# Fitting a minibinder against the helices of FlgN

The flagellar protein FlgN, here from an unclassified member of candidate division KSB1, offers a long helical surface where leucines and aromatic rings lie among polar and charged groups. A binder has to cover the greasy parts without stranding the polar ones. No binder described here was made or tested, and all structures and binding effects are predictions.

Target sequence: MTKVINMRNSIGRLVDTLNSYHRDLNILLNISNEQNLLLHQKTIDRLYKSKLEKEKMLHKLQHESQKIQKFYQTWIEIDSKISPEQRLQIWRLLDSILQLTHSVLTIEQENQRLIESTKDELLSQIQQFYFAKN

Starting minibinder: MRMSLRELLYRVYVALDALLYFTGRGAYFLDPLPGDEPPPPSSRRLRRRFRRYLRFFRRFRRRR

Backbone model:
Amino acid sequence: MTKVINMRNSIGRLVDTLNSYHRDLNILLNISNEQNLLLHQKTIDRLYKSKLEKEKMLHKLQHESQKIQKFYQTWIEIDSKISPEQRLQIWRLLDSILQLTHSVLTIEQENQRLIESTKDELLSQIQQFYFAKN
Amino acid sequence: MRMSLRELLYRVYVALDALLYFTGRGAYFLDPLPGDEPPPPSSRRLRRRFRRYLRFFRRFRRRR
């Protein structure tokens, strides 16, 4: 039991952090894709709920990013202890994270263009919704 | 063209920092107050980091 726990030292914590970030990036990608669909459909009320979910994920990712920064700052200590097998594992995980980041940024860029191109129409619909409720 | 694991980790950190800044300030947070919420300002510096990241990512995927 103790050996298994000790194998989760600094390298194990790095892998755990990268796996958590990979998982959270996939959730963010799903949110961004949902927002893309809602923007094409102009379904404004559901955009608000999706925005709140996104903000929660961004806070998680920010916290995880701070851990990654600390691993980078201590890289010299970590690098000497990484086996060739662990190096390949970490390389694959980092590459996958970069691919997910690219996908999120690409969808986010399109979502922002859609919002900018229809901003006045969306704002008009929101204002009508507010006043119609009363 | 492969980069060292340290360079890849650095690129991941820079990409994640840019993602958090870009997405957190995104223009599609659509709970505006009527007539008074400006679109979130786009940082020219962040847009340049984002474009640079995308060019690097495309080169990385296409070159070995």

Each candidate was built from and compared with the baseline, the best design up to that point. Replaced residues always belong to the binder.

## Along the first helix

The first candidate combined Arg6→Pro and Phe57→Tyr. Arg6 had hydrogen-bonded to target Tyr72 and touched Trp75, while Phe57 lay against target Leu98 and His102. With both in place, the binder was predicted to hold more loosely. No reliable pose emerged, and neither replacement could be singled out.

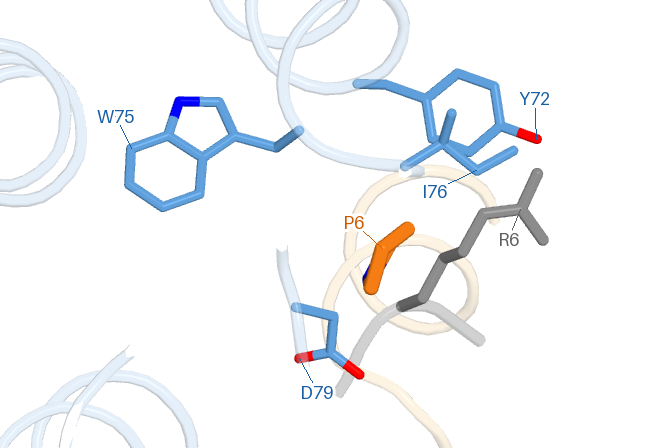
Arg6→Pro near Tyr72, Trp75 and Asp79, with the old side chain gray, the new one orange and target residues blue. In every panel, a dashed line is a polar contact in that particular model; the description keeps to bonds found in a majority of the models.

Val12→Ile and Leu20→Ile altered residues resting on target Leu94 and Leu98, and on Leu61 and Gln62, respectively. The computed verdict was weaker binding. Both positions stayed hydrophobic, so shape may have mattered, although the pose was too uncertain to tell.

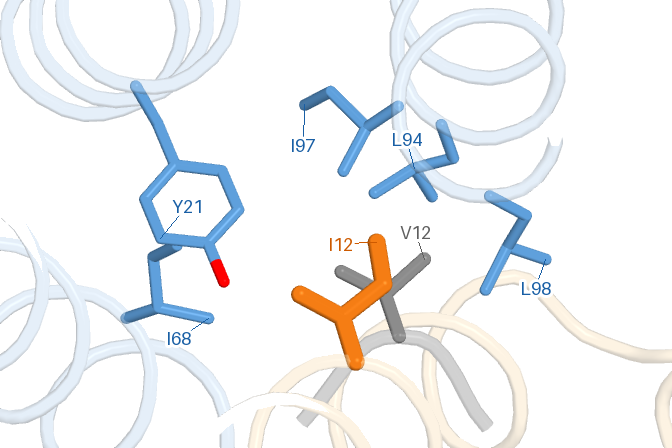
Val12→Ile near target Leu94, Ile97 and Leu98.

Next came Leu16→Thr and Leu19→Lys. Leu16 had touched target Tyr21, and Leu19 had met Thr101, Val104 and Leu105. Predicted affinity came out behind the baseline. There was no dependable model, but putting polar groups into greasy contacts plausibly carried a cost.

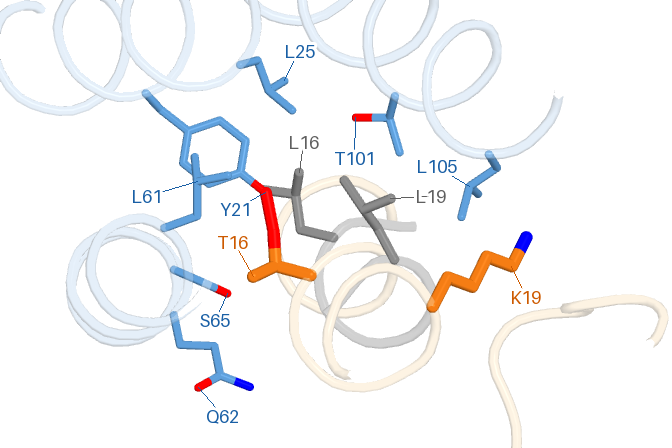
Leu16→Thr and Leu19→Lys near target Tyr21, Thr101 and Leu105.

Leu19→Phe, alone, placed a ring at that same target patch. The interface was expected to bind worse. No convincing pose was found, and the result suggests that hydrophobicity here needs leucine's size or shape.

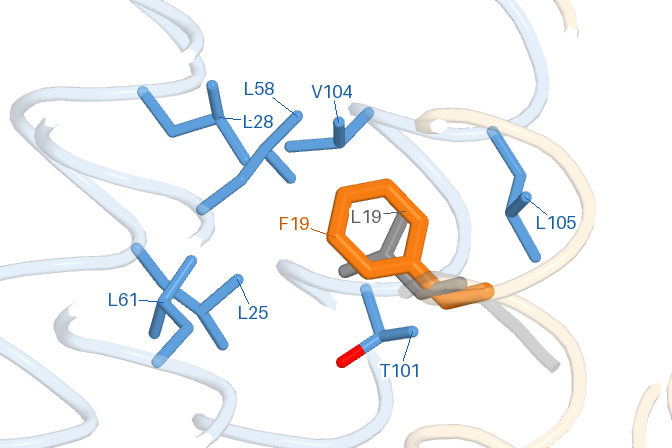
Leu19→Phe near target Leu28, Val104 and Leu105.

## Around target Tyr72 and Asp95

Leu9→Phe came with Phe60→Tyr. Leu9 had sat against target Tyr72, Trp75 and Leu94, whereas Phe60 had no steady partner. The modelled binder gripped more tightly and became the baseline. Phe9 kept those neighbors and reached target Leu14, Ile68 and Phe71. Tyr60 touched target Leu98 and hydrogen-bonded to Asp95, which also gained a salt bridge from binder Arg64, although binder Arg6 left target Tyr72. Fuller packing, the new polar links or both could explain the gain.

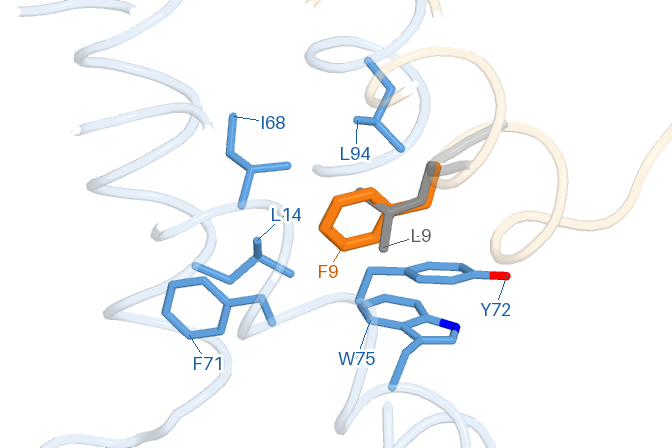
Leu9→Phe among target Leu14, Ile68, Phe71 and Tyr72.

Tyr10→Glu and Tyr60→Glu removed one ring from target Tyr72 and another from Asp95 and Leu98. Binding was predicted to weaken. With no trustworthy pose, lost packing and repulsion between Glu60 and target Asp95 remained only plausible causes.

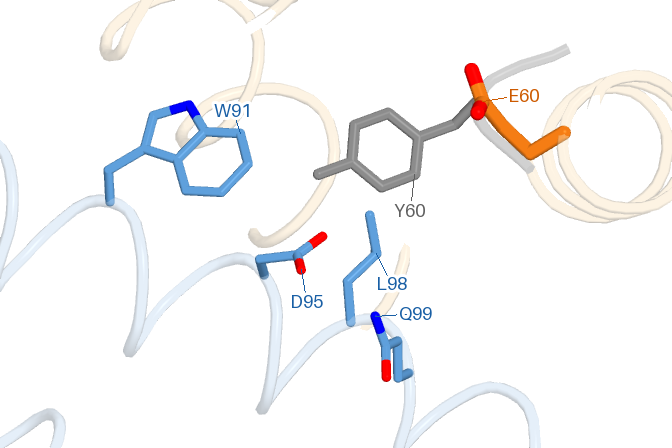
Tyr60→Glu near target Asp95, Leu98 and Gln99.

## Beside target Gln69 and Thr101

Tyr13→Lys and Ala15→Leu changed a hydrogen-bond partner of target Gln69 and a small residue against target Thr101. Computed affinity fell far behind. The pose was unresolved, but losing the ring or crowding the alanine's space might have been responsible.

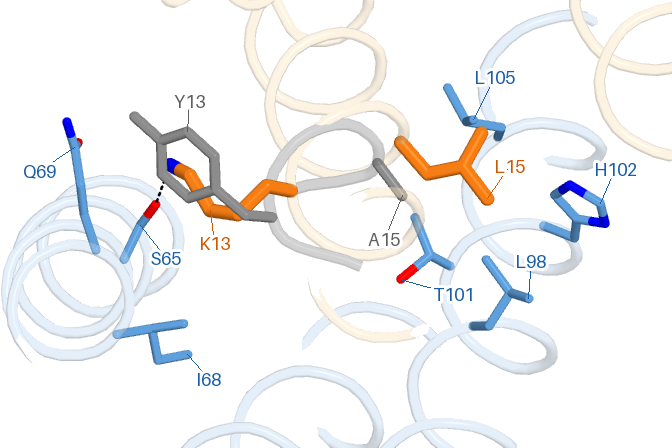
Ala15→Leu and Tyr13→Lys near target Gln69, Thr101 and Leu105.

Tyr13→Phe removed only the hydroxyl from the residue bonded to target Gln69. The interface was expected to bind about as well, and the baseline stayed. Phe13 lay against target Ile68, Gln69 and Tyr72, suggesting that packing could stand in for the hydrogen bond.

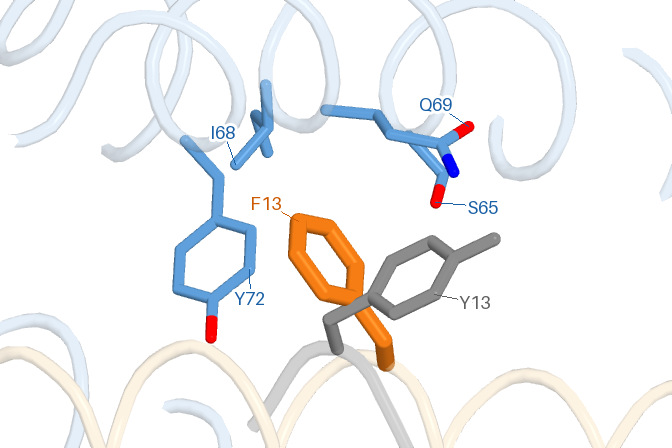
Tyr13→Phe near target Ile68, Gln69 and Tyr72.

## The stretch from target Trp91 to Leu105

Leu19→Phe returned with Tyr53→Val. Leu19 now also touched target Leu28, while Tyr53 hydrogen-bonded to target His102 and leaned on Leu98 and Leu105. The pair loosened predicted binding and gave no credible pose. Phe19 had already been unfavorable alone, so the valine's share was unclear.

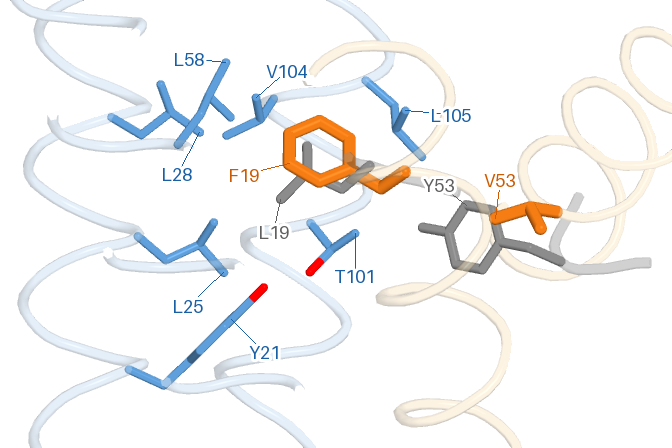
Leu19→Phe and Tyr53→Val near target Leu28, Val104 and Leu105.

Leu8→Asn and Leu20→Ile replaced leucines touching target Trp91 and Leu94, and target Gln62, respectively. The prediction was much weaker binding, with no settled pose. An amide probably suits that greasy patch poorly, though Ile20 had also appeared in an earlier loss.

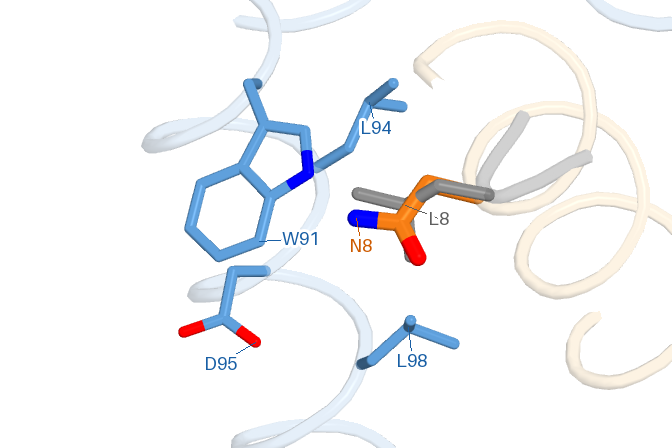
Leu8→Asn near target Trp91, Leu94 and Leu98.

Arg11→Tyr changed a residue with no lasting target contact. Predicted affinity came out far ahead, making this the baseline. Tyr11 only grazed target Leu98. Elsewhere, binder Met3 gained a backbone hydrogen bond to target Trp91 and binder Leu16 reached target Ile68, while binder Tyr13 lost its bond to target Gln69. These contacts did not readily explain so large a gain.

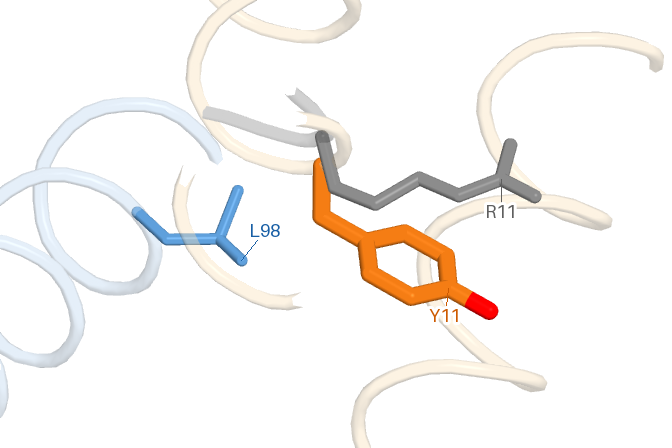
Arg11→Tyr near target Leu98.

Met1→Phe was paired with Tyr60→Arg. Met1 had rested on target Trp91, and Tyr60 now hydrogen-bonded to target Asp95 and Gln99. The modelled interface bound far worse, and no firm pose emerged. Arginine might seem a natural partner for aspartate, but perhaps could not replace the ring's fit; Phe1 could equally have been the cause.

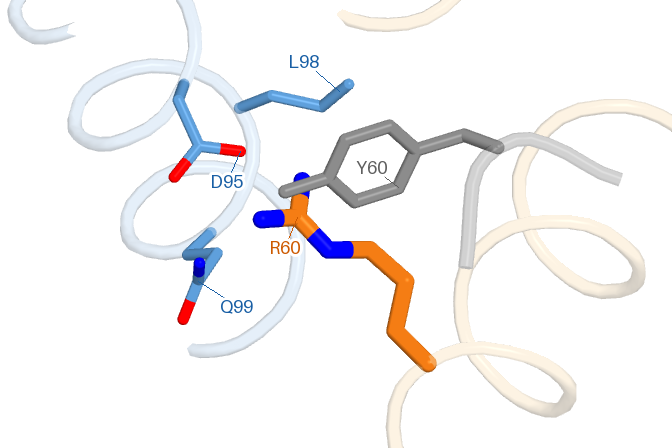
Tyr60→Arg near target Asp95, Leu98 and Gln99, with the variant laid onto the earlier design's pose.

## Near target Trp75 and Tyr21

Arg6→Pro reappeared, now with Leu16→Ile. Arg6 touched target Trp75, and Leu16 met target Tyr21, Ser65 and Ile68. Together they tightened predicted binding and were carried forward. Pro6 touched target Asp79, Ile16 kept Tyr21 and Ile68, and binder Val12 gained contact with target Leu98. Proline is often tolerated in a helix's first turn, and Arg6 had by now lost its hydrogen bond, so it may have become cheaper to replace. Neither change was tested alone.

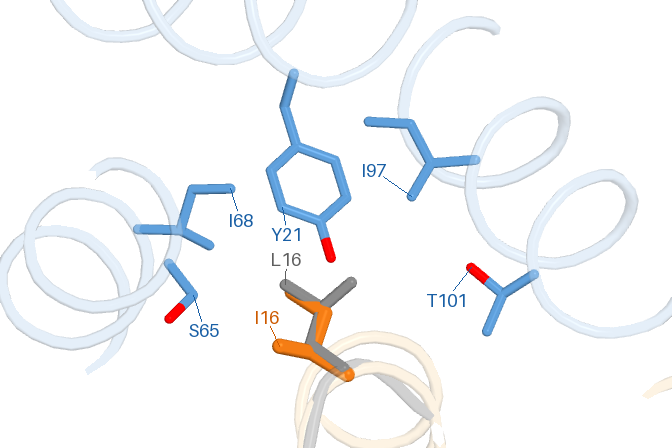
Leu16→Ile near target Tyr21, Ser65 and Ile68.

## Target His102 and the binder's loop

Tyr53→His swapped the ring that hydrogen-bonded to target His102 and touched Leu105. The computed result was essentially unchanged binding, so tyrosine stayed. His53 preserved both interactions, suggesting that either polar ring could serve.

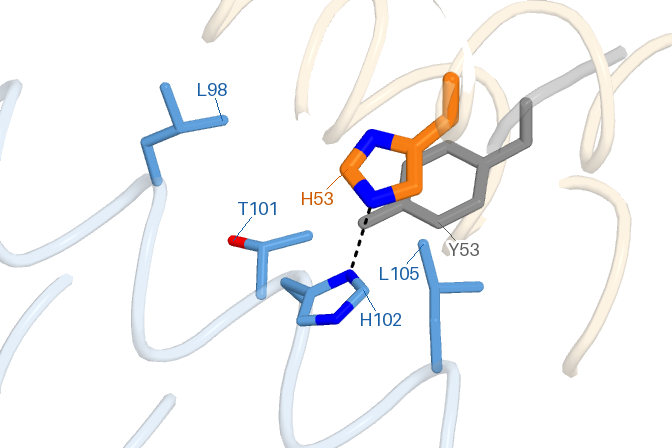
Tyr53→His near target His102 and Leu105.

Asp31→Ser altered a loop residue without a regular target partner. Predicted affinity came out about even, and it was not kept. Ser31 found no stable contact either, which probably explains the indifference.

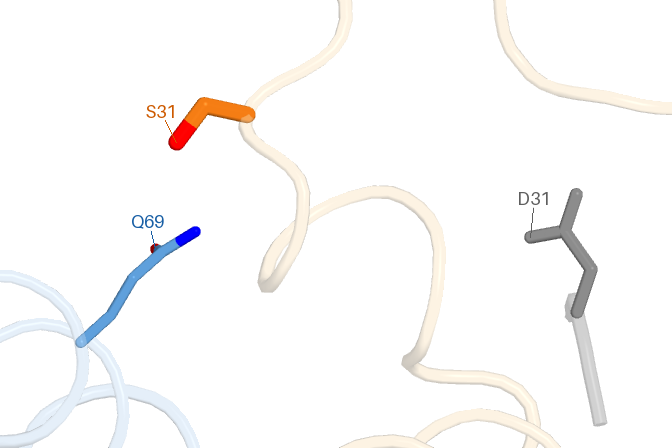
Asp31→Ser with target Gln69 drawn and the old binder laid onto the new pose.

## Rings around target Ile68

Tyr13→Phe was tried again, now that Tyr13 touched target Gln69 without a hydrogen bond. The interface was expected to bind much as before, leaving the baseline in place. Phe13 again added target Ile68 and Tyr72, and the hydroxyl appeared dispensable.

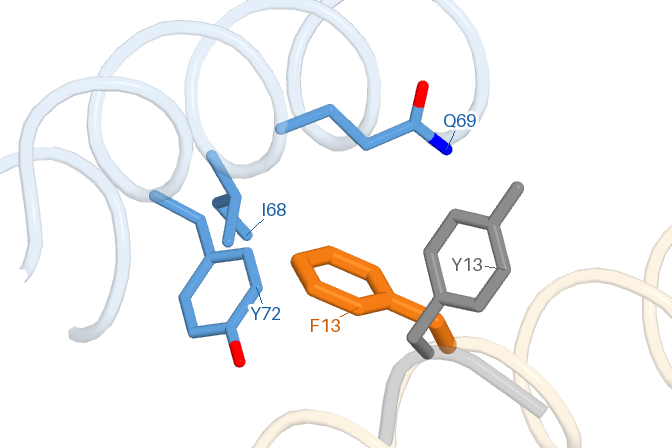
Tyr13→Phe beside target Ile68, Gln69 and Tyr72.

Tyr13→Phe and Tyr53→His were then combined, at the contacts with target Gln69 and with His102 and Leu105. The binder was predicted to hold about as tightly, and neither was adopted. Each ring repeated its earlier contacts, with no sign that the two reinforced each other.

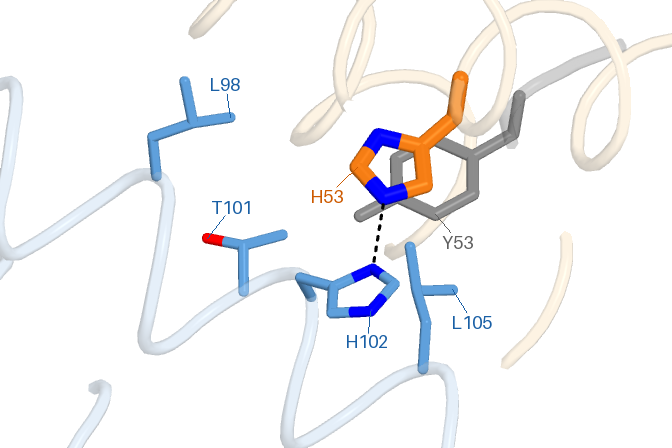
Tyr53→His beside target His102 and Leu105.

Phe9→Tyr added a hydroxyl to the ring among target Leu14, Ile68, Tyr72 and Leu94. Computed binding was about level, so phenylalanine stayed. Tyr9 hydrogen-bonded to the backbone of target Ile68 and touched Trp75 but lost Leu14, while nearby binder residues also shed contacts. The gains and losses may have cancelled.

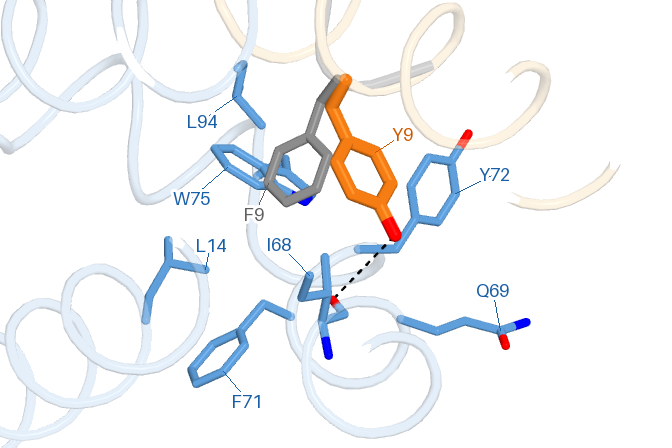
Phe9→Tyr among target Leu14, Ile68, Tyr72 and Leu94.

## What this target wants

The best design carried Arg6→Pro, Leu9→Phe, Arg11→Tyr, Leu16→Ile and Phe60→Tyr. It was predicted to bind far better than the starting design, with a confidently modelled interface.

Final sequence: MRMSLPELFYYVYVAIDALLYFTGRGAYFLDPLPGDEPPPPSSRRLRRRFRRYLRFFRRYRRRR

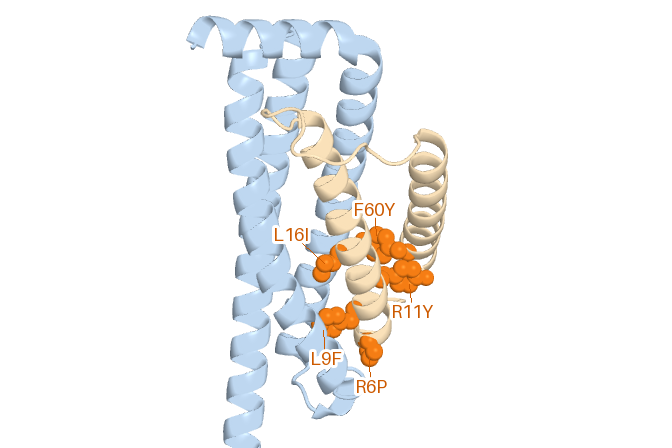
The final complex, with the target pale blue, the binder pale orange and side chains that differ from the start as orange spheres.

The predictions favor a hydrophobic face on the binder's first helix: Leu5 and Leu8 against target Trp91, an aromatic ring at position 9 between target Ile68, Tyr72 and Leu94, and aliphatic side chains at 12, 16 and 19. Binder position 13 accepts tyrosine or phenylalanine. Tyrosine at 11 gave the clearest single gain, for reasons that remain uncertain.

On the binder's second helix, the models favor polar rings: tyrosine or histidine at 53 for target His102, and tyrosine at 60 for target Asp95 and Gln99, with binder Arg64 supplying a salt bridge to Asp95.

They disfavor phenylalanine at binder position 19. More tentatively, because these replacements came in pairs, they argue against polar side chains at 8, 16 and 19, charges in place of the rings at 10, 13 and 60, extra bulk at 15 and isoleucine at 20.